# Designing an antibody Fv against cyanobacterial ferredoxin-3

This site on ferredoxin-3 from Cyanophyceae asks one binder to satisfy two kinds of chemistry. On one side, a loop of isoleucine, glycine and cysteine runs into a helix bearing a phenylalanine and basic side chains. On the other lies a loop crowded with glutamates. A binder must cover the nonpolar surface while finding partners for charges of both signs.

All structures and binding outcomes here are computed, and none has been measured.

Target sequence: MATLTGLTFGGQVWTPQFVEAVNQDKCIGCGRCFKACGRNVLILQALNENGEFVEDEEGEEIERKVMSIIHPEYCIGCQACARACPKNCYTHSPLEHN

Starting Fv: VH: QVQLVQSGAEVKKPGSSVKVSCKASGGFIEELLISWVRQAPGQGLEWMGWIAPFYGETNYAQKFQGRVIITADESSNTAYMELNSLKSEDTAVYYCAKGFLDPFSDSPSSTRSPLKIWGQGTMVTVSS VL: DIVLTQTPLSLPVSLGDQASISCRSSQSVVDSDGNNQLHWYLQKPGQSPKLLIYKASNRRSGVPDRFSGSGSGTDFTLKISRVEAEDLGVYFCSQTDEDNRVTFGAGTKLELK

The predicted pose of the binder on its target:
């Protein structure tokens, strides 16, 4: 059982920590993680008063916005999203490969 | 569901100040546009101003400019309204009320919102 | 500053009547997205105001369908098709401008004859 690892330019081993989940109950929708990531891993979504996602923001009253993971396959494991998040919403894990 | 709970009734003398608190629960005040609205006995509603805690910005109604100070403390999830130089005409019920505040936008004015949830009100009586 | 003028200021009714309340704005309340930023609140005796209708015609979740809002630009109407005892109180129209500043109409008291 091997954990996926990489090397820095100087040859130091590092272990990517890939995004696993966003705690949307703590998320305030500020988008700092989205701006820090830049890899199209995350998307900002709107919620109505009933907690349902809204596709047409102009047609419904927005209660809150939250970040969602849309393309986890683009994640490089840098954890910039966690460092940027003011509410500590993110969990990460290394990748095990066989 | 966000709820707003205000501090208790106060009796004040003319010339003094009052500071009313508004604690949010079920949500973070960074997501809320908090307005203060007052109602004198038997009268209508009068908007006093708002605070956008995420942006650290306030906006006051002209009538209250210079007498009202609206603040927020994110660590206690509480907004405050302080009204200075009280007169008998300031006897009223003071409400906090919240609308949507979009922390992703560049400005607290990017999204307009009605006042969706109101606190229970705080009676402030100014008498000598 | 936008001024909202409500008529009538007092509306005596019998239960089961239709009620109609007018709100006229001194300026258009239409935003750049085409939404009418005109809202209706009900304040029952001894209670905080509660949002009924937002953006002129949208009922808030849990508001009975006997309430309807209509109008655009400067002229708005709230109708109650069959007044019930729980509908008694003071109705306020309100507008939200581009800086999220709020003004209210003077209120319309819906009361029994």
């Amino acid at each position: 059982m091997a954990t996926l690892t990489g090397l820095t330019f100087g040859g130091q081993v590092w272990t990517p920590q890939f995004v696993e989940a966003v705690n949307q109950d703590k998320c305030i929708g500020c988008g700092r993680c989205f701006k820090a990531c830049g890899r199209n891993v995350l998307i900002l979504q709107a919620l109505n008063e009933n907690g349902e996602f809204v596709e047409d923001e102009e047609g419904e009253e927005i209660e809150r916005k939250v970040m969602s993971i849309i393309h986890p396959e683009y994640c490089i494991g840098c954890q910039a999203c966690a460092r940027a998040c003011p509410k500590n919403c993110y969990t990460h894990s290394p990748l095990e490969h066989n | 569901q966000v709820q707003l709970v205000q501090s208790g009734a106060e009796v004040k003398k003319p010339g003094s100040s009052v500071k009313v608190s508004c604690k949010a629960s079920g949500g973070f005040i960074e997501e809320l546009l908090i307005s203060w609205v007052r109602q004198a006995p038997g009268q209508g509603l009068e908007w006093m101003g708002w605070i956008a805690p995420f942006y650290g910005e306030t906006n006051y109604a002209q009538k209250f400019q210079g007498r009202v100070i609206i603040t927020a403390d994110e660590s206690s999830n509480t907004a405050y309204m302080e009204l200075n130089s009280l007169k008998s005409e300031d006897t009223a019920v003071y409400y906090c009320a919240k609308g949507f505040l979009d922390p992703f936008s560049d400005s607290p004015s990017s999204t307009r919102s009605p006042l969706k949830i109101w606190g229970q009100g705080t009676m402030v009586t100014v008498s000598s | 500053d936008i001024v909202l003028t409500q008529t009538p200021l007092s509306l005596p009714v019998s239960l089961g009547d239709q009620a109609s309340i007018s709100c006229r704005s001194s300026q258009s309340v239409v935003d750049s997205d085409g939404n009418n930023q005109l809202h209706w609140y009900l304040q029952k005796p001894g209670q905080s105001p509660k949002l009924l209708i937002y953006k002129a015609s949208n009922r808030r979740s849990g508001v009975p369908d006997r309430f309807s809002g209509s109008g655009s630009g400067t002229d708005f109407t709230l109708k109650i098709s069959r007044v019930e005892a729980e509908d008694l109180g003071v109705y306020f129209c309100s507008q939200t401008d581009e800086d999220n500043r709020v003004t209210f109409g003077a209120g319309t008291k819906l009361e029994l004859k």

Binder residues are marked HC (heavy chain) or LC (light chain), and unmarked residues belong to the target. Numbering is sequential along each chain and follows no antibody scheme. Each round mutates the template, the best design so far, and is compared with it.

At the start, HC CDR-H1 and CDR-H2 gather around I28, while CDR-H3 reaches from C30 and F34 across to E61 through K65. The LC faces the acidic residues.

## Round 1: HC K98N

HC K98N is predicted to improve binding. The CDR-H3 lysine forms a salt bridge with E63, whereas asparagine has no persistent partner. Elsewhere, HC F54 loses contact with R32, but hydrogen bonds appear from HC S113 to E61, from LC K55 to the E60 backbone and from the LC S61 backbone to E49. The gain may be indirect, since the new side chain's own contacts cannot explain it. This variant becomes the template.

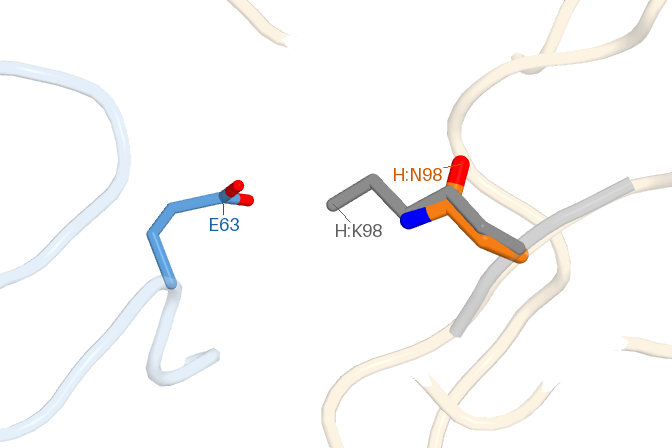
HC K98N beside target E63, with the old side chain gray, the new one orange and target residues blue. The close-ups each come from a single predicted structure, whose polar contacts are dashed; the description keeps to bonds found in a majority of the models.

## Round 2: HC F104N + HC K116R

The modelled interface deteriorates with HC F104N + HC K116R, both in CDR-H3. HC F104 lies against C30, G31, F34 and L44; asparagine adds a hydrogen bond to the C30 backbone but gives up G31 and F34. HC R116 preserves the salt bridges to E61 and E63, though it packs less on E63, and LC K55 loses its bond to E60. A small amide probably covers the nonpolar patch poorly, although the two mutations are not separated. The template stays.

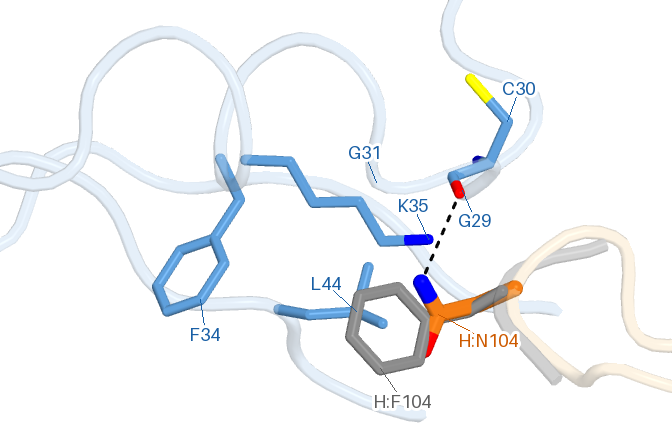
HC F104N with target G29, C30, G31, F34, K35 and L44.

## Round 3: HC F28I + LC D33L + LC R60N + LC S61D

HC F28I + LC D33L + LC R60N + LC S61D is expected to be a much weaker binder, and it has no reliable docked structure. In the template, HC F28 rests on K26, I28 and K87, and LC D33 only grazes E58. In CDR-L2, LC R60 pairs with E49 and E63, and LC S61 bonds to E49 and N50. Removing a positive charge and adding a negative one beside E49 plausibly hurts. None of the four is kept.

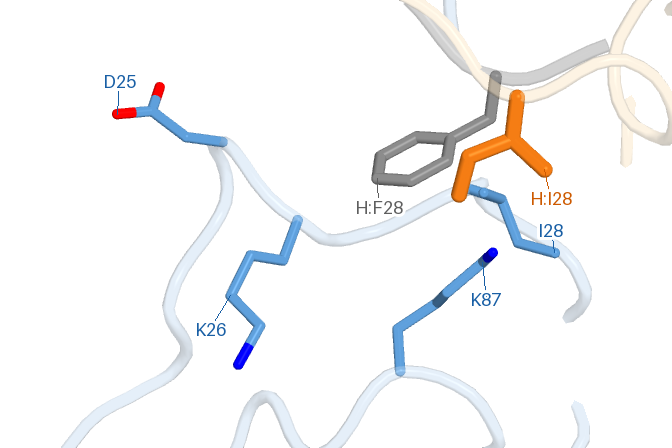
HC F28I, drawn on the template's pose, with target D25, K26, I28 and K87.

## Round 4: LC Y54R

LC Y54R, a framework mutation, is predicted to impair binding. Arginine packs against E61 as tyrosine does, but forms no salt bridge despite its complementary charge. HC S113 and HC P114 lose their contacts with E61, and LC K55 loses its bond to the E60 backbone. The contacts do not settle the cause, but they show that placing a cation near a glutamate does not guarantee an ion pair. The template is unchanged.

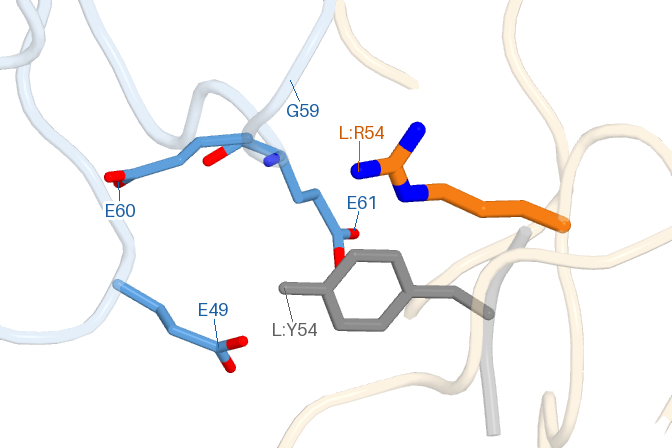
LC Y54R with target E49, G59, E60 and E61.

## Round 5: HC F28Y + HC E31V + HC F100E + HC D102Q

With HC F28Y + HC E31V + HC F100E + HC D102Q, the modelled interface deteriorates sharply, leaving no trustworthy pose. Besides altering HC F28, the set removes the salt bridges from HC E31 to R64 and from HC D102 to K65. It also replaces HC F100, whose ring lies along I62, E63, R64 and K65, with a carboxylate that would sit near E63. Any of these could contribute, and all are discarded.

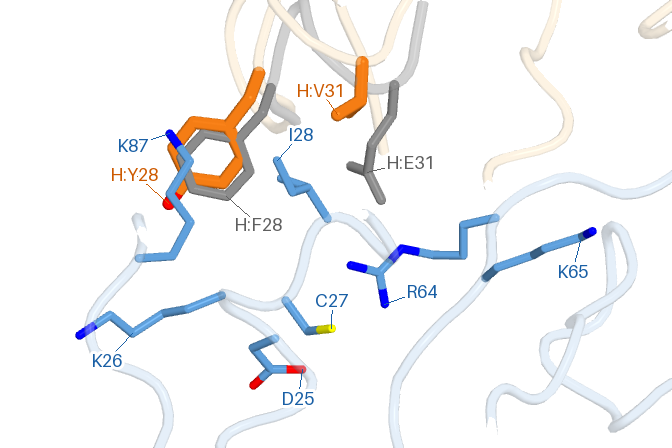
HC F28Y + HC E31V, drawn on the template's pose, near target K26, I28, R64 and K87.

## Round 6: HC P103L + LC N58Y

HC P103L + LC N58Y leaves predicted binding about the same. In CDR-H3, proline touches only C30, while leucine also reaches I28. In CDR-L2, tyrosine brushes E58 and G59, where asparagine has no lasting contact. HC F54 regains R32 and the HC F104 backbone bonds to K35, but HC S113 and HC P114 leave E61, and HC K116 releases the I62 backbone. Gains and losses may cancel. The template stands.

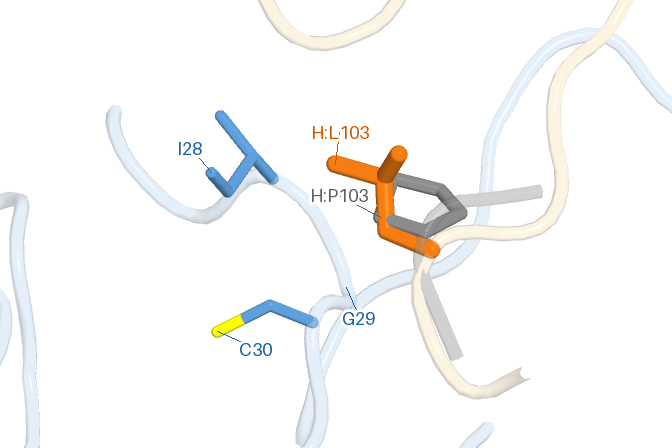
HC P103L with target I28, G29 and C30.

## Round 7: HC F28R + LC D33T + LC N35A + LC Y54D

HC F28R + LC D33T + LC N35A + LC Y54D is predicted to impair binding severely, and no dependable complex emerges. The two CDR-L1 residues make only glancing contacts with the acidic loop. The other mutations are likelier culprits, as both could set like charges together: HC R28 near K26 and K87, and LC D54 against E61. The set is dropped.

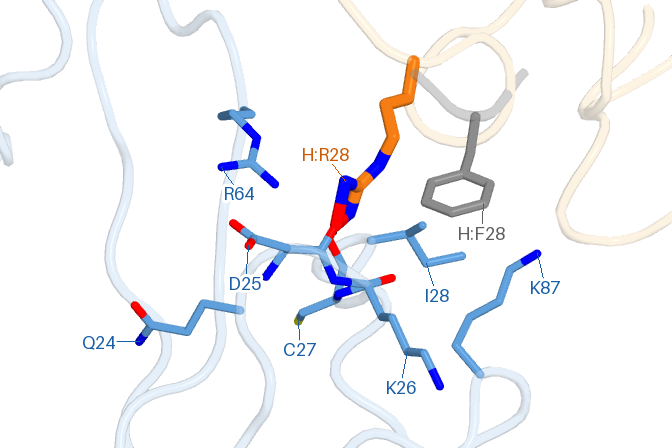
HC F28R near target D25, K26, I28 and K87.

## Round 8: HC E31Y + HC S113H + HC P114H + LC N35Q

A far weaker binder is expected from HC E31Y + HC S113H + HC P114H + LC N35Q, whose placement on the target is uncertain. HC E31 loses the charge that pairs with R64. Histidines replace two compact CDR-H3 residues that touch E61, perhaps crowding the loop, while LC N35 is peripheral. No single cause can be assigned, and the template is retained.

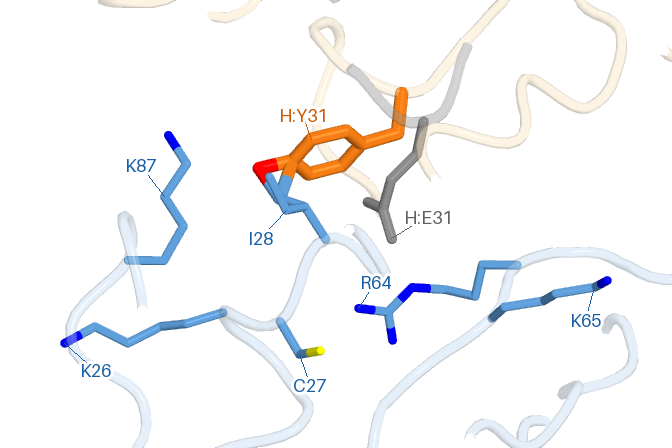
HC E31Y near target K26, I28, R64 and K87.

## Round 9: HC F100I + HC F104L + LC K55M + LC S61K

The modelled interface deteriorates badly under HC F100I + HC F104L + LC K55M + LC S61K, with no credible pose. Both CDR-H3 phenylalanines become aliphatic, keeping their hydrophobicity but losing their broad, flat faces. Methionine cannot reproduce the LC K55 salt bridge to E61, and the serine that bonds to E49 and N50 is also gone. Ring shape may matter, but this set does not isolate it. Nothing carries forward.

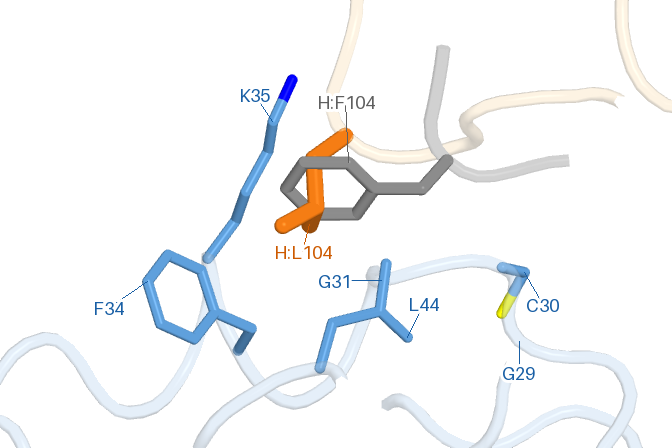
HC F104L with target G29, C30, G31, F34, K35 and L44.

## Round 10: HC F54Y + HC P103L + LC Y54R + LC N58Y

HC F54Y + HC P103L + LC Y54R + LC N58Y is expected to be a stronger binder. In CDR-H2, HC Y54 keeps the ring's packing on I28 and C30 and adds a hydrogen bond to R32. HC L103 covers the same two nonpolar residues. At the acidic loop, LC R54 now bonds to the E60 backbone, and LC Y58 settles against E58 and G59. HC E30 loses contact with I28, as do HC S113 and HC P114 with E61.

Three of these mutations brought no predicted benefit in rounds 4 and 6. The difference could come from HC F54Y or from the mutations working together. All four enter the template.

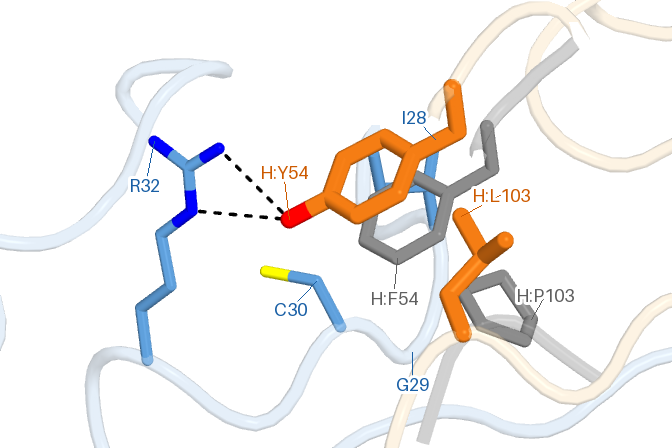
HC F54Y + HC P103L with target I28, G29, C30 and R32.

## Round 11: HC Y54F + HC F104D

HC Y54F + HC F104D is predicted to impair binding. HC F54 still packs well but cannot hydrogen-bond to R32. HC D104 gains a salt bridge to K35 and retains L44, yet loses the packing on G31 and F34 and the backbone bond to G29. As in round 2, a small polar residue seems a poor substitute for this ring, although the lost hydroxyl may share the blame. The template keeps both of its residues.

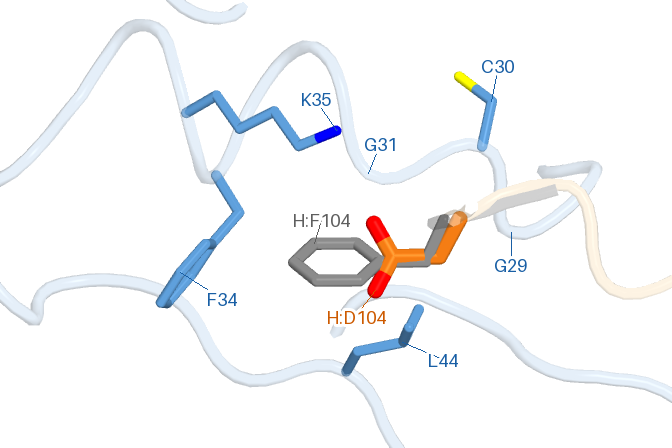
HC F104D with target G29, C30, G31, F34, K35 and L44.

## Round 12: HC F28S + HC S105K

The modelled interface improves with HC F28S + HC S105K. Serine abandons the CDR-H1 ring's packing on K26 and I28, and neither serine nor lysine at HC 105 holds a steady contact. HC K116 trades its bond to the I62 backbone for a salt bridge with E61. These contacts do not clearly explain the gain, but the ring at HC 28 appears dispensable here. Both mutations join the template.

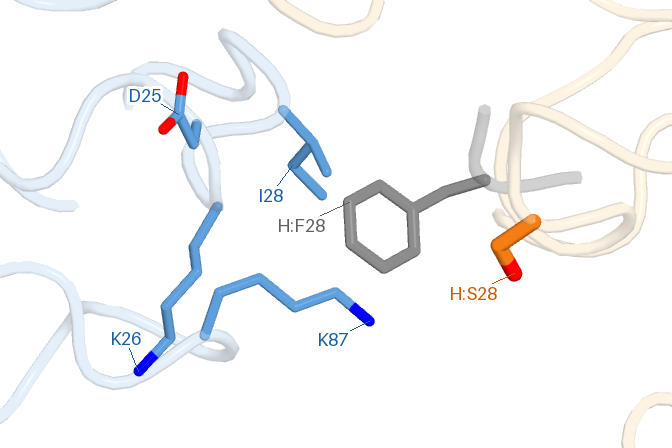
HC F28S with target D25, K26, I28 and K87.

## Round 13: HC E31I + HC F100E + HC L103K + LC R60N

Predicted binding is greatly impaired by HC E31I + HC F100E + HC L103K + LC R60N, and the complex cannot be placed with confidence. Charges replace the nonpolar side chains covering I62 through K65 (HC F100) and I28 and C30 (HC L103), and burying them would probably be costly. HC E31 and LC R60, which touch I28 and E61 respectively, change too, so the blame cannot be divided. The template remains.

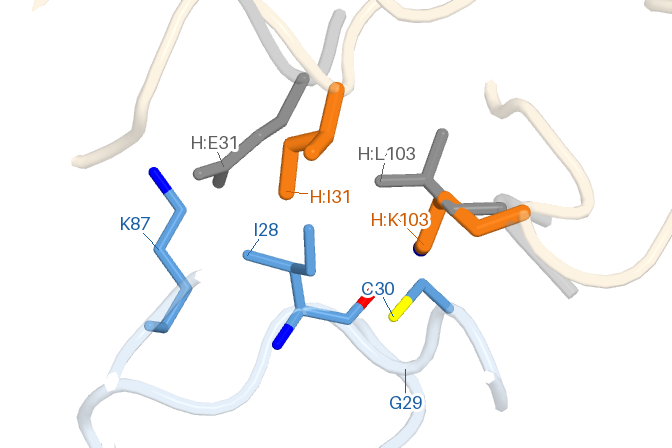
HC L103K + HC E31I, drawn on the template's pose, with target I28, G29, C30 and K87.

## Round 14: HC Y54K + HC K116R + LC N35V + LC R59L

HC Y54K + HC K116R + LC N35V + LC R59L is expected to be a weaker binder. HC K54 loses both the packing on I28 and the bond to R32, and puts a positive charge near that arginine. HC R116 keeps the E63 salt bridge and bonds to the I62 and E63 backbone, but loses E61. The LC positions remain marginal contacts. Repulsion at R32 is a plausible cause, though untested alone. The variant is set aside.

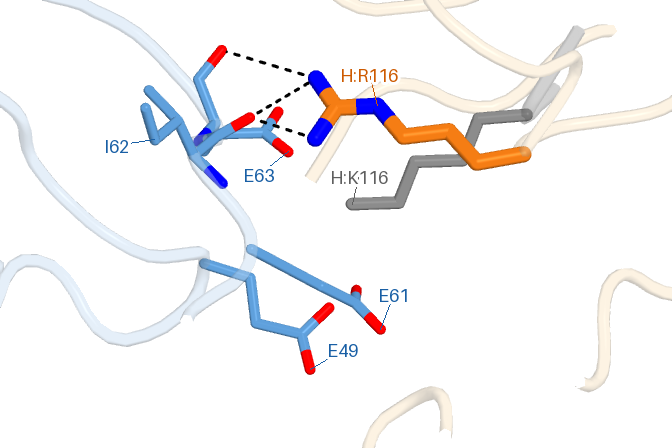
HC K116R with target E49, E61, I62 and E63.

## Round 15: HC N98K + HC G99A

With HC N98K + HC G99A, the modelled interface is about as good as before. Lysine restores the salt bridge to E63, while HC 99 makes no lasting contact as either glycine or alanine. The bridge may add little because HC K116 already pairs with E63. The template is kept.

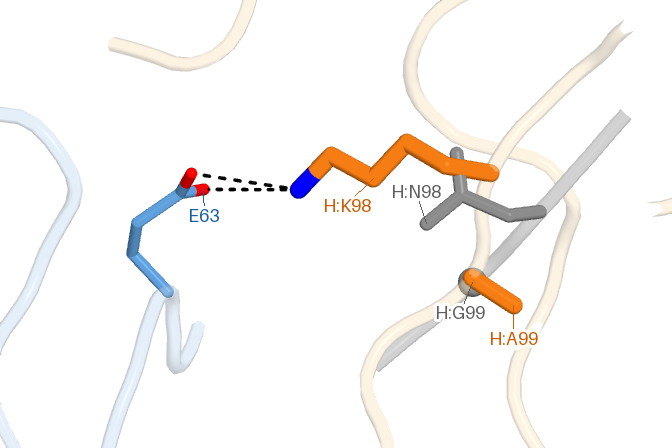
HC N98K + HC G99A with target E63.

## Round 16: HC N98K + HC P114N

HC N98K + HC P114N is predicted to make little difference to binding. The E63 salt bridge returns again, and asparagine merely skims E61, which the proline no longer touches steadily. With round 15, this suggests that the advantage of HC N98 in round 1 depends on its surroundings. Neither mutation is adopted.

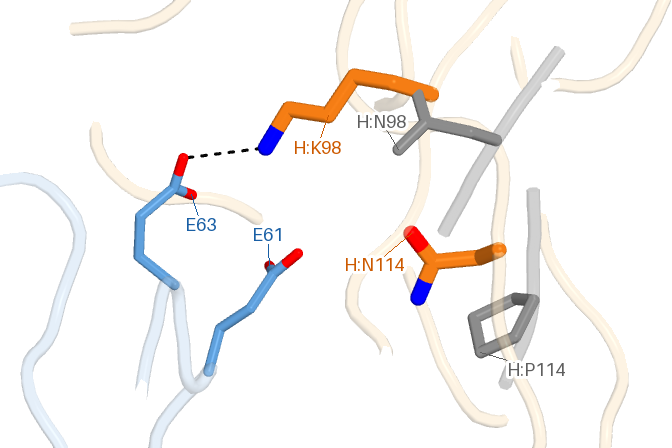
HC N98K + HC P114N with target E61 and E63.

## The resulting design

The best design is the round 12 template, carrying HC F28S + HC F54Y + HC K98N + HC P103L + HC S105K + LC Y54R + LC N58Y. It is expected to be a far stronger binder than the starting Fv, and its interface is modelled with confidence.

Final Fv: VH: QVQLVQSGAEVKKPGSSVKVSCKASGGSIEELLISWVRQAPGQGLEWMGWIAPYYGETNYAQKFQGRVIITADESSNTAYMELNSLKSEDTAVYYCANGFLDLFKDSPSSTRSPLKIWGQGTMVTVSS VL: DIVLTQTPLSLPVSLGDQASISCRSSQSVVDSDGNNQLHWYLQKPGQSPKLLIRKASYRRSGVPDRFSGSGSGTDFTLKISRVEAEDLGVYFCSQTDEDNRVTFGAGTKLELK

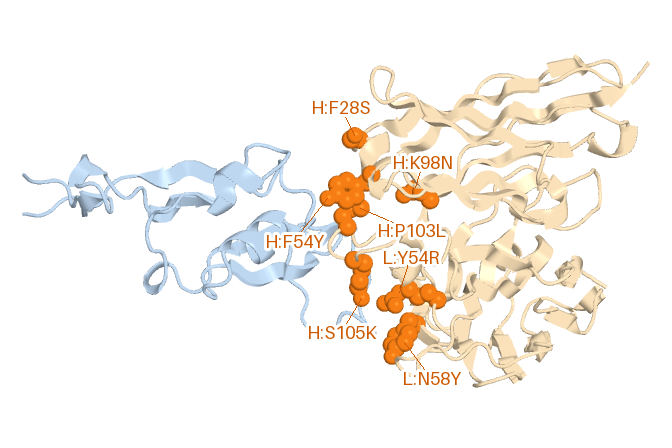
The whole final complex, with the target pale blue, the binder pale orange and side chains that differ from the start as orange spheres.

## What this target wants from a binder

The predictions favor aromatic and nonpolar side chains at the core: HC F104 on G31, F34, K35 and L44, HC F100 along I62 through K65, and HC L103 on I28 and C30. HC Y54 suits the boundary, packing on I28 while hydrogen-bonding to R32. Most of this evidence comes from combined mutations, so individual contributions are inferred.

Around the core, the favored design matches charges. HC E30 meets K87, HC D102 meets K65, HC D106 meets K35, and HC K116 bridges E61 and E63. The acidic loop is also held by backbone hydrogen bonds from LC R54 and packing from LC Y58 and LC R60, with LC S61 bonding to E49. LC R54 is favored only in combination with other mutations.

The predictions argue against replacing the CDR-H3 rings with small polar or charged residues, putting a cation beside R32, or bringing carboxylates toward E49 and E61. They also give no reason to add salt bridges for their own sake, since those from HC K98 and HC D104 come with no predicted gain.